# Mutational analysis of a nanobody designed against an HK97 gp10 family phage protein

The target was an HK97 gp10 family phage protein, possibly a single domain of it.

Target sequence: MIGINFDTLLRTEVFISRISSALGDFRRLFTDYLAPFAYAEIDDIFETEGRGSWAAVDPIYAARKAVSHPGKGILEREGTYRNAATHPNHPGSLVEVSQTELVLGVRGTYFESTFGANYPGLHEAGNDDQNLSARPVYELIAAGERFEQRMGQLGEKWSREEIRKITPSR

Starting nanobody (the binder, numbered sequentially): EVQLVESGGGLVQPGGSLTLSCAASGFTFSTNMMAWYRQAPGKKRELVAYILRGGDTFYMKSVKGRFTISRDNAKNSVYLQMNSLRAEDTAVYYCAAFELEDRDLYWGQGTLVTVSS

Structure prediction before any mutation:
Amino acid sequence: MIGINFDTLLRTEVFISRISSALGDFRRLFTDYLAPFAYAEIDDIFETEGRGSWAAVDPIYAARKAVSHPGKGILEREGTYRNAATHPNHPGSLVEVSQTELVLGVRGTYFESTFGANYPGLHEAGNDDQNLSARPVYELIAAGERFEQRMGQLGEKWSREEIRKITPSR
Amino acid sequence: EVQLVESGGGLVQPGGSLTLSCAASGFTFSTNMMAWYRQAPGKKRELVAYILRGGDTFYMKSVKGRFTISRDNAKNSVYLQMNSLRAEDTAVYYCAAFELEDRDLYWGQGTLVTVSS
Repeated sequence: MIGINFDTLLRTEVFISRISSALGDFRRLFTDYLAPFAYAEIDDIFETEGRGSWAAVDPIYAARKAVSHPGKGILEREGTYRNAATHPNHPGSLVEVSQTELVLGVRGTYFESTFGANYPGLHEAGNDDQNLSARPVYELIAAGERFEQRMGQLGEKWSREEIRKITPSR
Repeated sequence: EVQLVESGGGLVQPGGSLTLSCAASGFTFSTNMMAWYRQAPGKKRELVAYILRGGDTFYMKSVKGRFTISRDNAKNSVYLQMNSLRAEDTAVYYCAAFELEDRDLYWGQGTLVTVSS
């Protein structure tokens, strides 16, 4: 029950196994280690365009968006999404930390009000009616076996350090 | 082999300034997130700031506006400019690298910053 929830169109949970539940409060693990690690992964996915997996945006669609919505074209939407997804203080960022859960994502309502559309949702899932291919971010992170293993290793290491600190030193 | 070597720590008076440096080797520096952590005596190590591969930054609330993290990919180095230092900033400061290929966190040995009259 200790884990990360990626709150996008599809809620995706990554469980952190091998963490002792005896600690009960994992907020510092989440804020100081797991969220920064997840933000680094998200930023890498944008930088590498889905690790090479994203389809190009239809150039006719991109040109029409730039004309119909000056200053709010695809470049602006992409940049705003990347910023919201990698900066916990961005107004479009969703980050919630509880004792046993980290929630990471972006606020679809922010993008609705800013761009007139839930752009992160369109980015993640695509839209067949608009001929937009999916360009997933969170699905790529959450599905990765390496990501889950490494988050578990960080959590296990952190947990051992924390248990050692609360154990009498005799 | 990943190596992170901090320097620039020392004794400084409250309100003073100090610049920490971290030289990195043994990995592809330009593609990784870099961070500074600190550990005060008797306290848990805590995140201070990080900088993404693209240059975007994050700061803990207590240092925002006083500290600036930066990177120089040509020199494989990350920096922490610390201004308006306070006694509560006294700590050992650690450079860290979030290695994306291994998805592991690497540490330097730390540099001591003491803020005292």

All structures and binding effects reported here were computed, not measured.

## 1. Y50D + T57R + F98V

The first design carried Y50D + T57R + F98V. Originally, binder Tyr50 rested on target Pro36, Thr57 grazed target His87, and Phe98 covered target Pro36 and Phe37. Relative to the starting nanobody, predicted binding deteriorated sharply.

The variant could not be placed reliably on the target. Losing the aromatic rings around target Pro36 may have been responsible, although no mutation was tested alone.

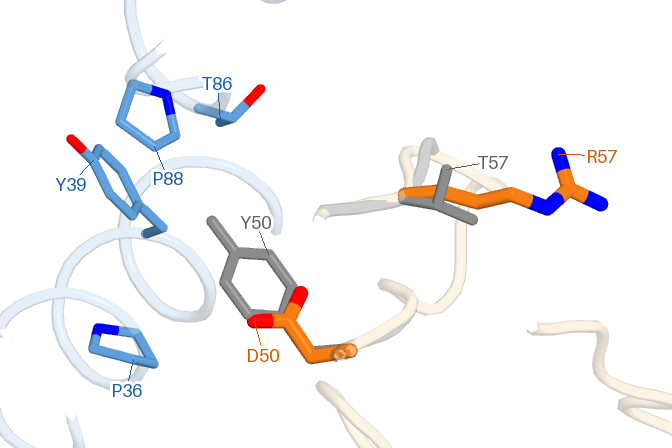
Y50D + T57R overlaid on the earlier pose, with old side chains gray, new ones orange, and target Pro36, Tyr39, Thr86 and Pro88 blue. Dashes in these pictures mark polar contacts in a single prediction; the text counts only contacts that most of the models share.

## 2. Y50V + R103W + D104R

Y50V + R103W + D104R was also made in the starting nanobody, where Tyr50 lay on target Pro36 and Asp104 brushed target Arg150. Binder Arg103 formed a salt bridge with target Glu41 and touched target Arg146 and Arg150, but sat near the like charge of target Arg51. This form was predicted to grip the target far less tightly.

No dependable binding position emerged, so contacts could not explain the loss. Removal of the Tyr50 ring was a possible cause shared with design 1.

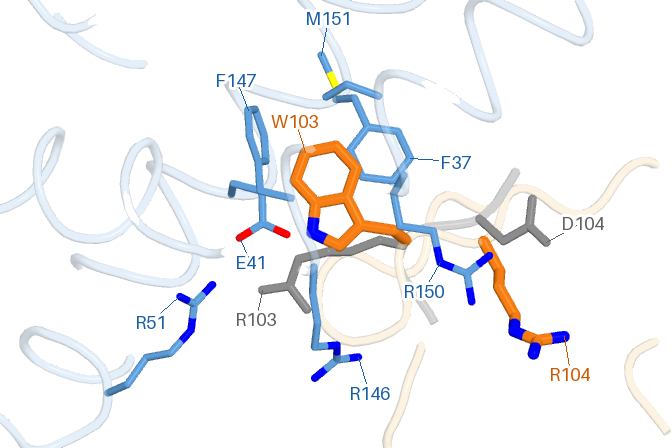
R103W + D104R overlaid on the earlier pose, near target Glu41, Arg51, Arg146 and Arg150.

## 3. R103V

R103V alone replaced the binder arginine that contacted target Glu41, Arg146 and Arg150. Swapping in valine left the nanobody a stronger predicted binder, and this became the best design so far.

Val103 lay against target Arg150 and Gln153. Binder Leu52 gained contact with target Ala40, and Leu100 with target Phe37, although binder Asp56 approached the like charge of target Asp43. Relief of repulsion in this arginine-rich region plausibly outweighed the lost salt bridge.

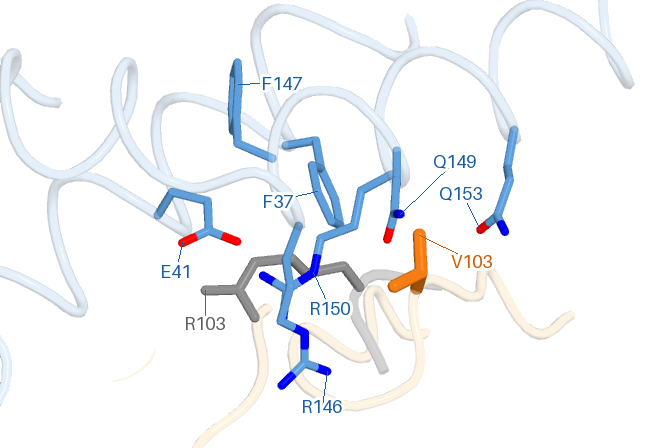
R103V with target Phe37, Glu41, Arg146, Arg150 and Gln153.

## 4. L100I + V103D

L100I + V103D altered the third binding loop (CDR3) of design 3. Binder Leu100 had touched target Phe37, Ala40 and Glu41, with a backbone hydrogen bond to target Arg150, while Val103 met target Arg150 and Gln153. The predicted outcome for binding was a steep decline.

The bound arrangement was uncertain. Isoleucine branches nearer the backbone and may have fitted poorly, or aspartate may have been costly to bury despite the nearby arginines.

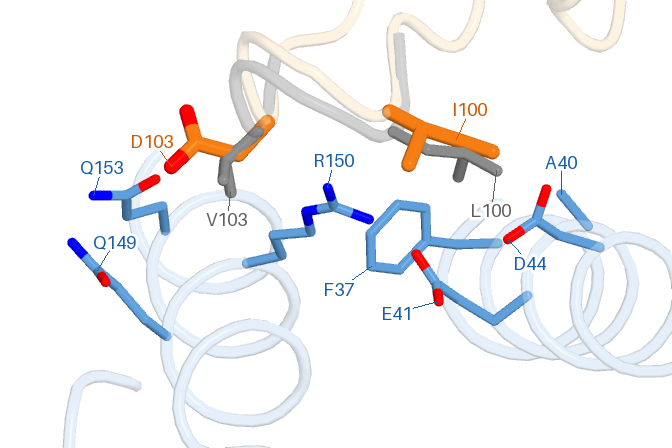
L100I + V103D with target Phe37, Ala40, Glu41 and Arg150.

## 5. L52Y + V103D

L52Y + V103D replaced binder Leu52, which contacted target Ala40, Asp43 and Thr86, and again the valine beside target Arg150. After these mutations, the nanobody was expected to bind far more loosely than design 3.

No credible complex was obtained. The recurrence of Asp103 cast suspicion on it, but crowding by the larger Tyr52 was also possible.

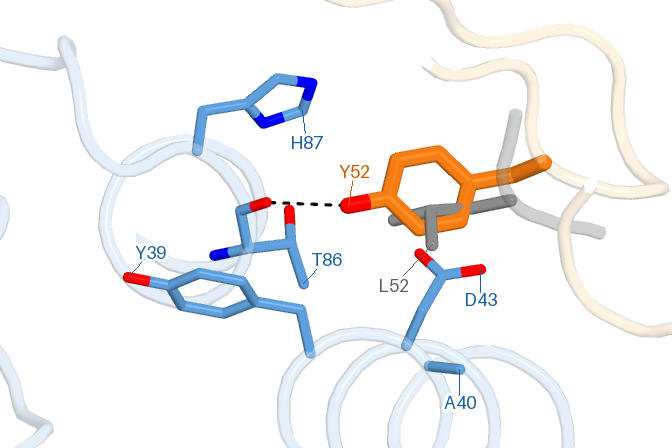
L52Y with target Tyr39, Ala40, Asp43 and Thr86.

## 6. L100P + E101D

L100P + E101D changed the binder leucine lying over target Phe37, Ala40 and Glu41, together with binder Glu101, whose backbone hydrogen-bonded to target Arg146. The change seemed to hurt predicted binding severely, and design 3 was retained.

The variant's position was unresolved. Proline restricts the backbone and could have distorted CDR3, although the shorter acid at position 101 may have contributed.

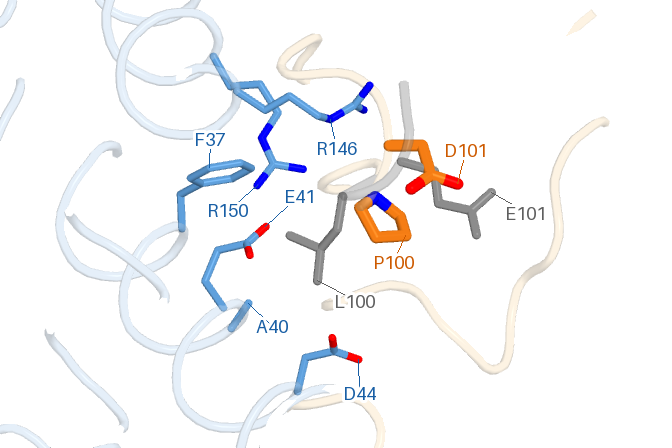
L100P + E101D with target Phe37, Ala40, Arg146 and Arg150.

## 7. R53K

R53K affected binder Arg53 in CDR2, which formed a salt bridge with target Asp44 and lay against target Glu47. Relative to design 3, predicted binding deteriorated.

Lys53 kept the salt bridge but lost the packing against these acids. Binder Tyr37 gained packing with target Asp32, while binder Leu100 lost its contact with target Glu41. Positive charge alone was apparently insufficient, perhaps because the broad, flat guanidinium group of arginine covered this acidic patch better.

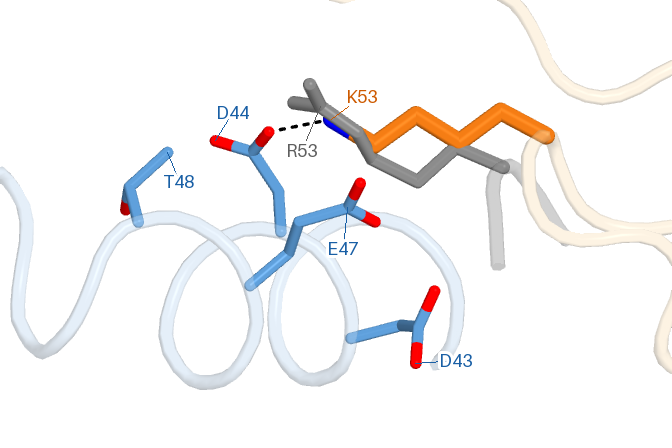
R53K with target Asp43, Asp44, Glu47 and Thr48.

## 8. L52N + F58R + E101H

Before L52N + F58R + E101H, binder Leu52 touched target Ala40, Asp43 and Thr86, Phe58 sat on target Pro88, and the Glu101 backbone bonded to target Arg146. The mutated form was predicted to hold the target much less tightly than design 3.

Its contacts could not be assigned. Exchanging hydrophobic side chains for polar ones may have undermined CDR2 packing, but the individual effects were inseparable.

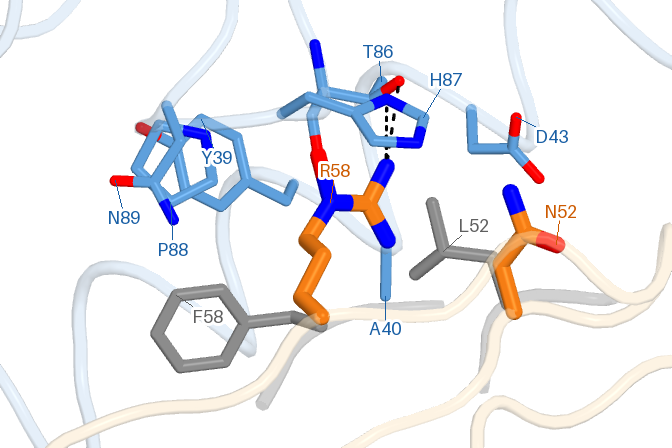
L52N + F58R with target Ala40, Asp43, Thr86 and Pro88.

## 9. G54K

G54K added a side chain at binder Gly54, whose backbone hydrogen-bonded to target Asp43. Introducing lysine left the nanobody a weaker predicted binder than design 3.

Lys54 formed a salt bridge with target Glu47 but pressed against the positively charged target Arg82. The bond to target Asp43 disappeared, as did the contact of binder Leu52 with target Ala40. Binder Tyr50, Thr57 and Tyr59 gained hydrogen bonds to target Thr86, His87 and Asn89, respectively. Repulsion and loss of the backbone bond probably outweighed these gains.

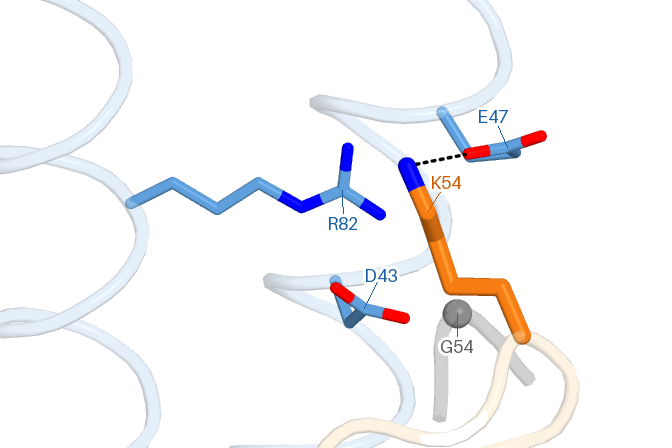
G54K with target Asp43, Glu47 and Arg82.

## 10. L52M + E101G

L52M + E101G replaced the binder leucine next to target Ala40, Asp43 and Thr86, and the binder glutamate whose backbone bonded to target Arg146. The computed outcome for binding was an improvement over design 3, making this the best design so far.

Met52 lay against target Tyr39 and Asp43, whereas Gly101 only skimmed target Arg150. Binder Asp56 was no longer close to target Asp43. In the binder framework, Tyr37 gained packing and Leu47 a backbone hydrogen bond with target Asp32, while Lys44 shifted from target Arg28 to Glu162. Flexible methionine may have fitted the helix better, or glycine may have relaxed CDR3.

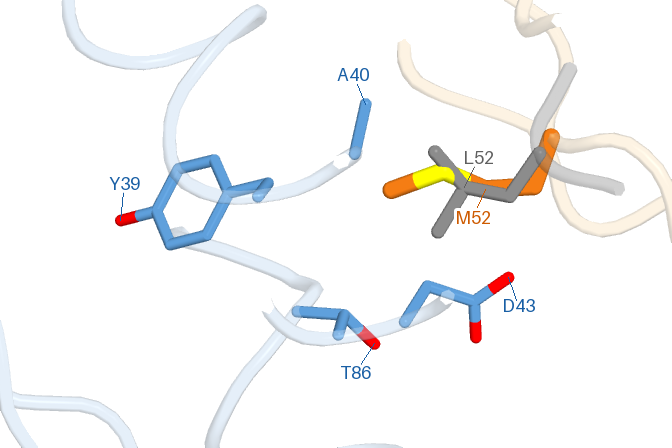
L52M with target Tyr39, Ala40, Asp43 and Thr86.

## 11. R53Y

R53Y, made in design 10, removed the binder arginine that paired with target Asp44 and touched target Glu47. The mutation appeared to hurt predicted binding greatly.

No trustworthy binding geometry was found. Tyrosine cannot form a salt bridge, so this result, alongside the milder loss with lysine, suggested that positive charge mattered here.

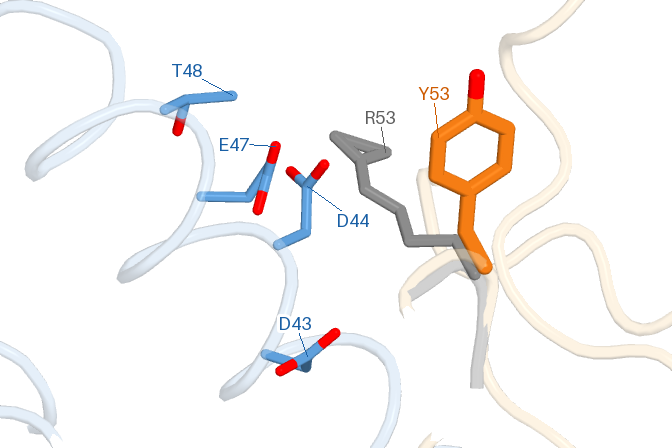
R53Y overlaid on the earlier pose, near target Asp43, Asp44, Glu47 and Thr48.

## 12. Y59L + G101E + L105I

Y59L + G101E + L105I was also applied to design 10. There, binder Tyr59 had no consistent target contact, Gly101 grazed target Arg150, and Leu105 touched target Tyr33 and Leu154. Predicted binding improved, and this became the best design so far.

Leu59 lightly touched target Asn89, the restored Glu101 only brushed target Arg150, and Ile105 kept just the contact with target Leu154. Binder Tyr50 gained a hydrogen bond to the backbone of target Thr86, and the binder Thr57 backbone bonded to target His87. Better seating against this target loop may have helped, although the same bonds had not rescued design 9 and no single mutation could be credited.

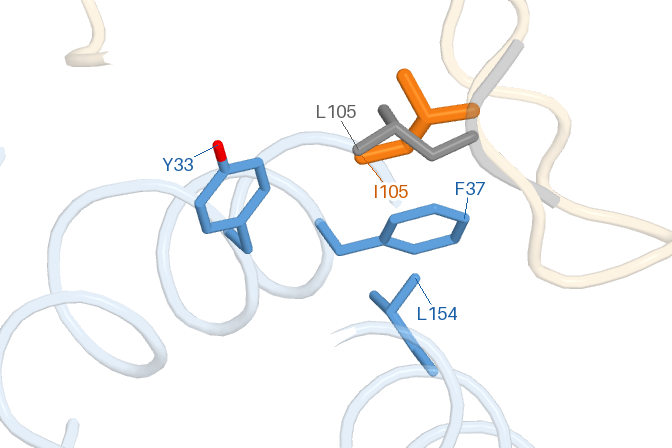
L105I with target Tyr33, Phe37 and Leu154.

## 13. R53K + V103R

R53K + V103R changed binder Arg53, which engaged target Asp44 and Glu47, and binder Val103, which now rested on target Phe37 and Arg150. This form was predicted to grip less tightly than design 12.

Lys53 preserved the arginine's contacts this time. Arg103 kept the valine's packing partners and regained the salt bridge with target Glu41, but again approached target Arg51. Binder Tyr37 lost its packing with target Asp32. Designs 3 and 7 suggested that both mutations could have contributed.

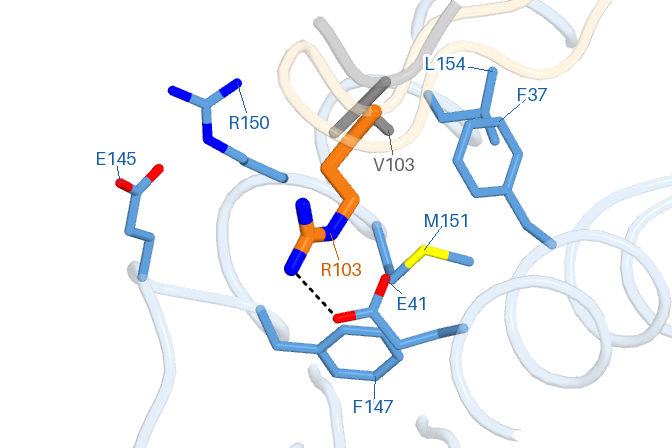
V103R with target Phe37, Glu41, Phe147 and Arg150.

## 14. R53Y + F58V + E99Y

R53Y + F58V + E99Y replaced binder Arg53, paired with target Asp44, along with Phe58 on target Pro88 and Glu99 at the edge of target Phe37. These substitutions left the nanobody a far weaker predicted binder than design 12.

The complex could not be modelled reliably. R53Y had been very damaging alone and might have sufficed, leaving the other effects unknown.

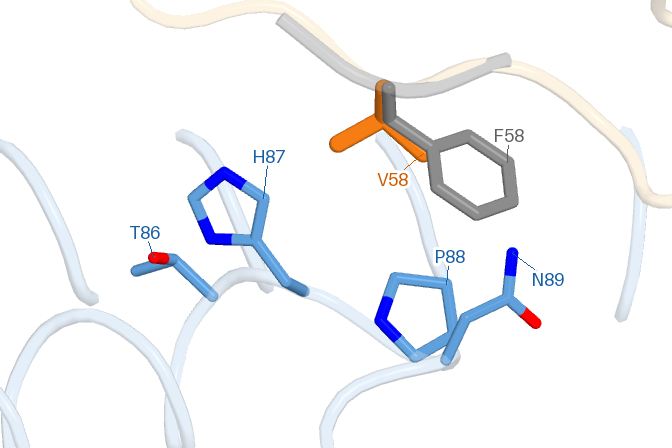
F58V with target Thr86, His87, Pro88 and Asn89.

## 15. L100Y

L100Y enlarged binder Leu100, which in design 12 nestled among target Phe37, Ala40, Glu41 and Asp44 and bonded through its backbone to target Arg150. The result was a large decline in predicted binding.

Tyr100 kept that bond and added one to the backbone of target Ala40, but its packing shrank to that alanine. Binder Tyr37 and Leu47 lost interactions with target Asp32, and binder Tyr50 lost its bond to target Thr86. The ring was probably too bulky, unsettling distant parts of the interface.

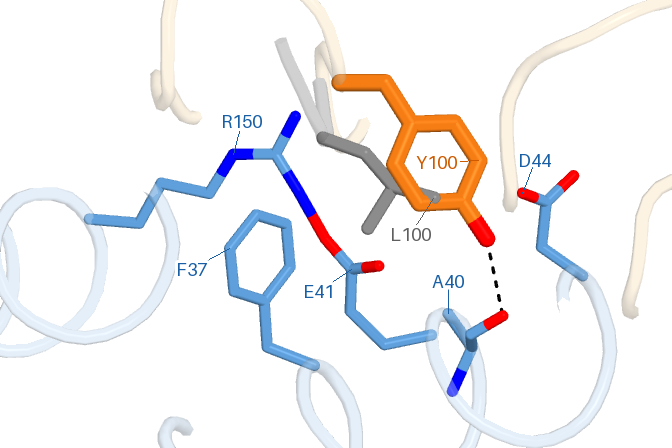
L100Y with target Phe37, Ala40, Glu41, Asp44 and Arg150.

## 16. Y50F + F98D + V103G

Before Y50F + F98D + V103G, binder Tyr50 touched target Pro36 and bonded to target Thr86, Phe98 covered target Pro36 and Phe37, and Val103 met target Phe37 and Arg150. After the mutations, binding was expected to be far looser than in design 12.

No well-defined complex emerged. Placing aspartate against a hydrophobic patch was a plausible cause, but the missing Tyr50 hydroxyl and Val103 side chain could also have mattered.

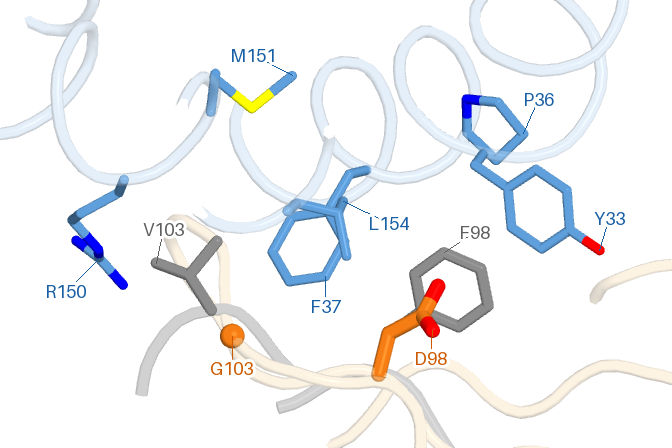
F98D + V103G overlaid on the earlier pose, near target Tyr33, Pro36, Phe37 and Arg150.

## Overall comparison

Design 12 was the best overall, differing from the start by L52M + Y59L + R103V + L105I. Its predicted binding was far better than that of the starting nanobody, although its modelled interface was only moderately certain.

Final sequence: EVQLVESGGGLVQPGGSLTLSCAASGFTFSTNMMAWYRQAPGKKRELVAYIMRGGDTFLMKSVKGRFTISRDNAKNSVYLQMNSLRAEDTAVYYCAAFELEDVDIYWGQGTLVTVSS

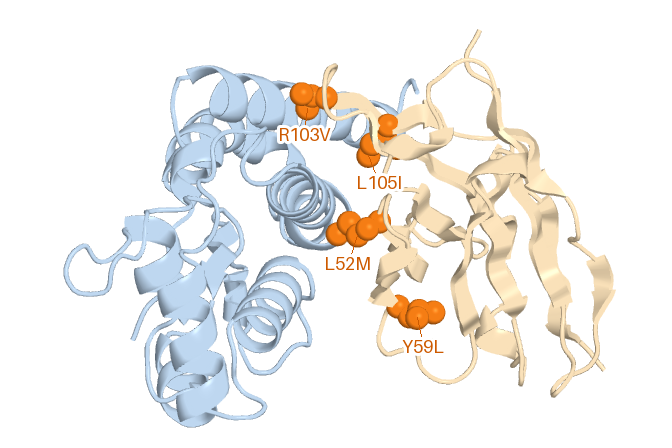
The final complex, with the target pale blue, the binder pale orange, and side chains differing from the start as orange spheres.

The predictions favored hydrophobic coverage of the target helix bearing Tyr33, Pro36, Phe37 and Ala40. The binder supplied aromatic rings at Tyr37, Tyr50, Phe98 and Trp107, and nonaromatic side chains at Met33, Met52 and Leu100. Binder Ile105 extended this surface to target Leu154, while Phe58 packing and hydrogen bonds from Tyr50, Asp56 and Thr57 held the target loop from Thr86 to Pro88. Binder Asp104 paired with target Lys157. Most of these roles were inferred from contacts or combined mutations.

Single mutations gave the clearest predicted preferences in the binder: arginine at 53 facing target Asp44, glycine over lysine at 54, leucine over tyrosine at 100, and small, neutral valine over arginine at 103. The predictions disfavored removing the charge at 53, adding bulk at 100, and placing positive charges near target Arg51 or Arg82, even when a salt bridge resulted. Combinations that removed the aromatic ring at binder position 50, 58 or 98, or put aspartate at 103, also consistently fared poorly.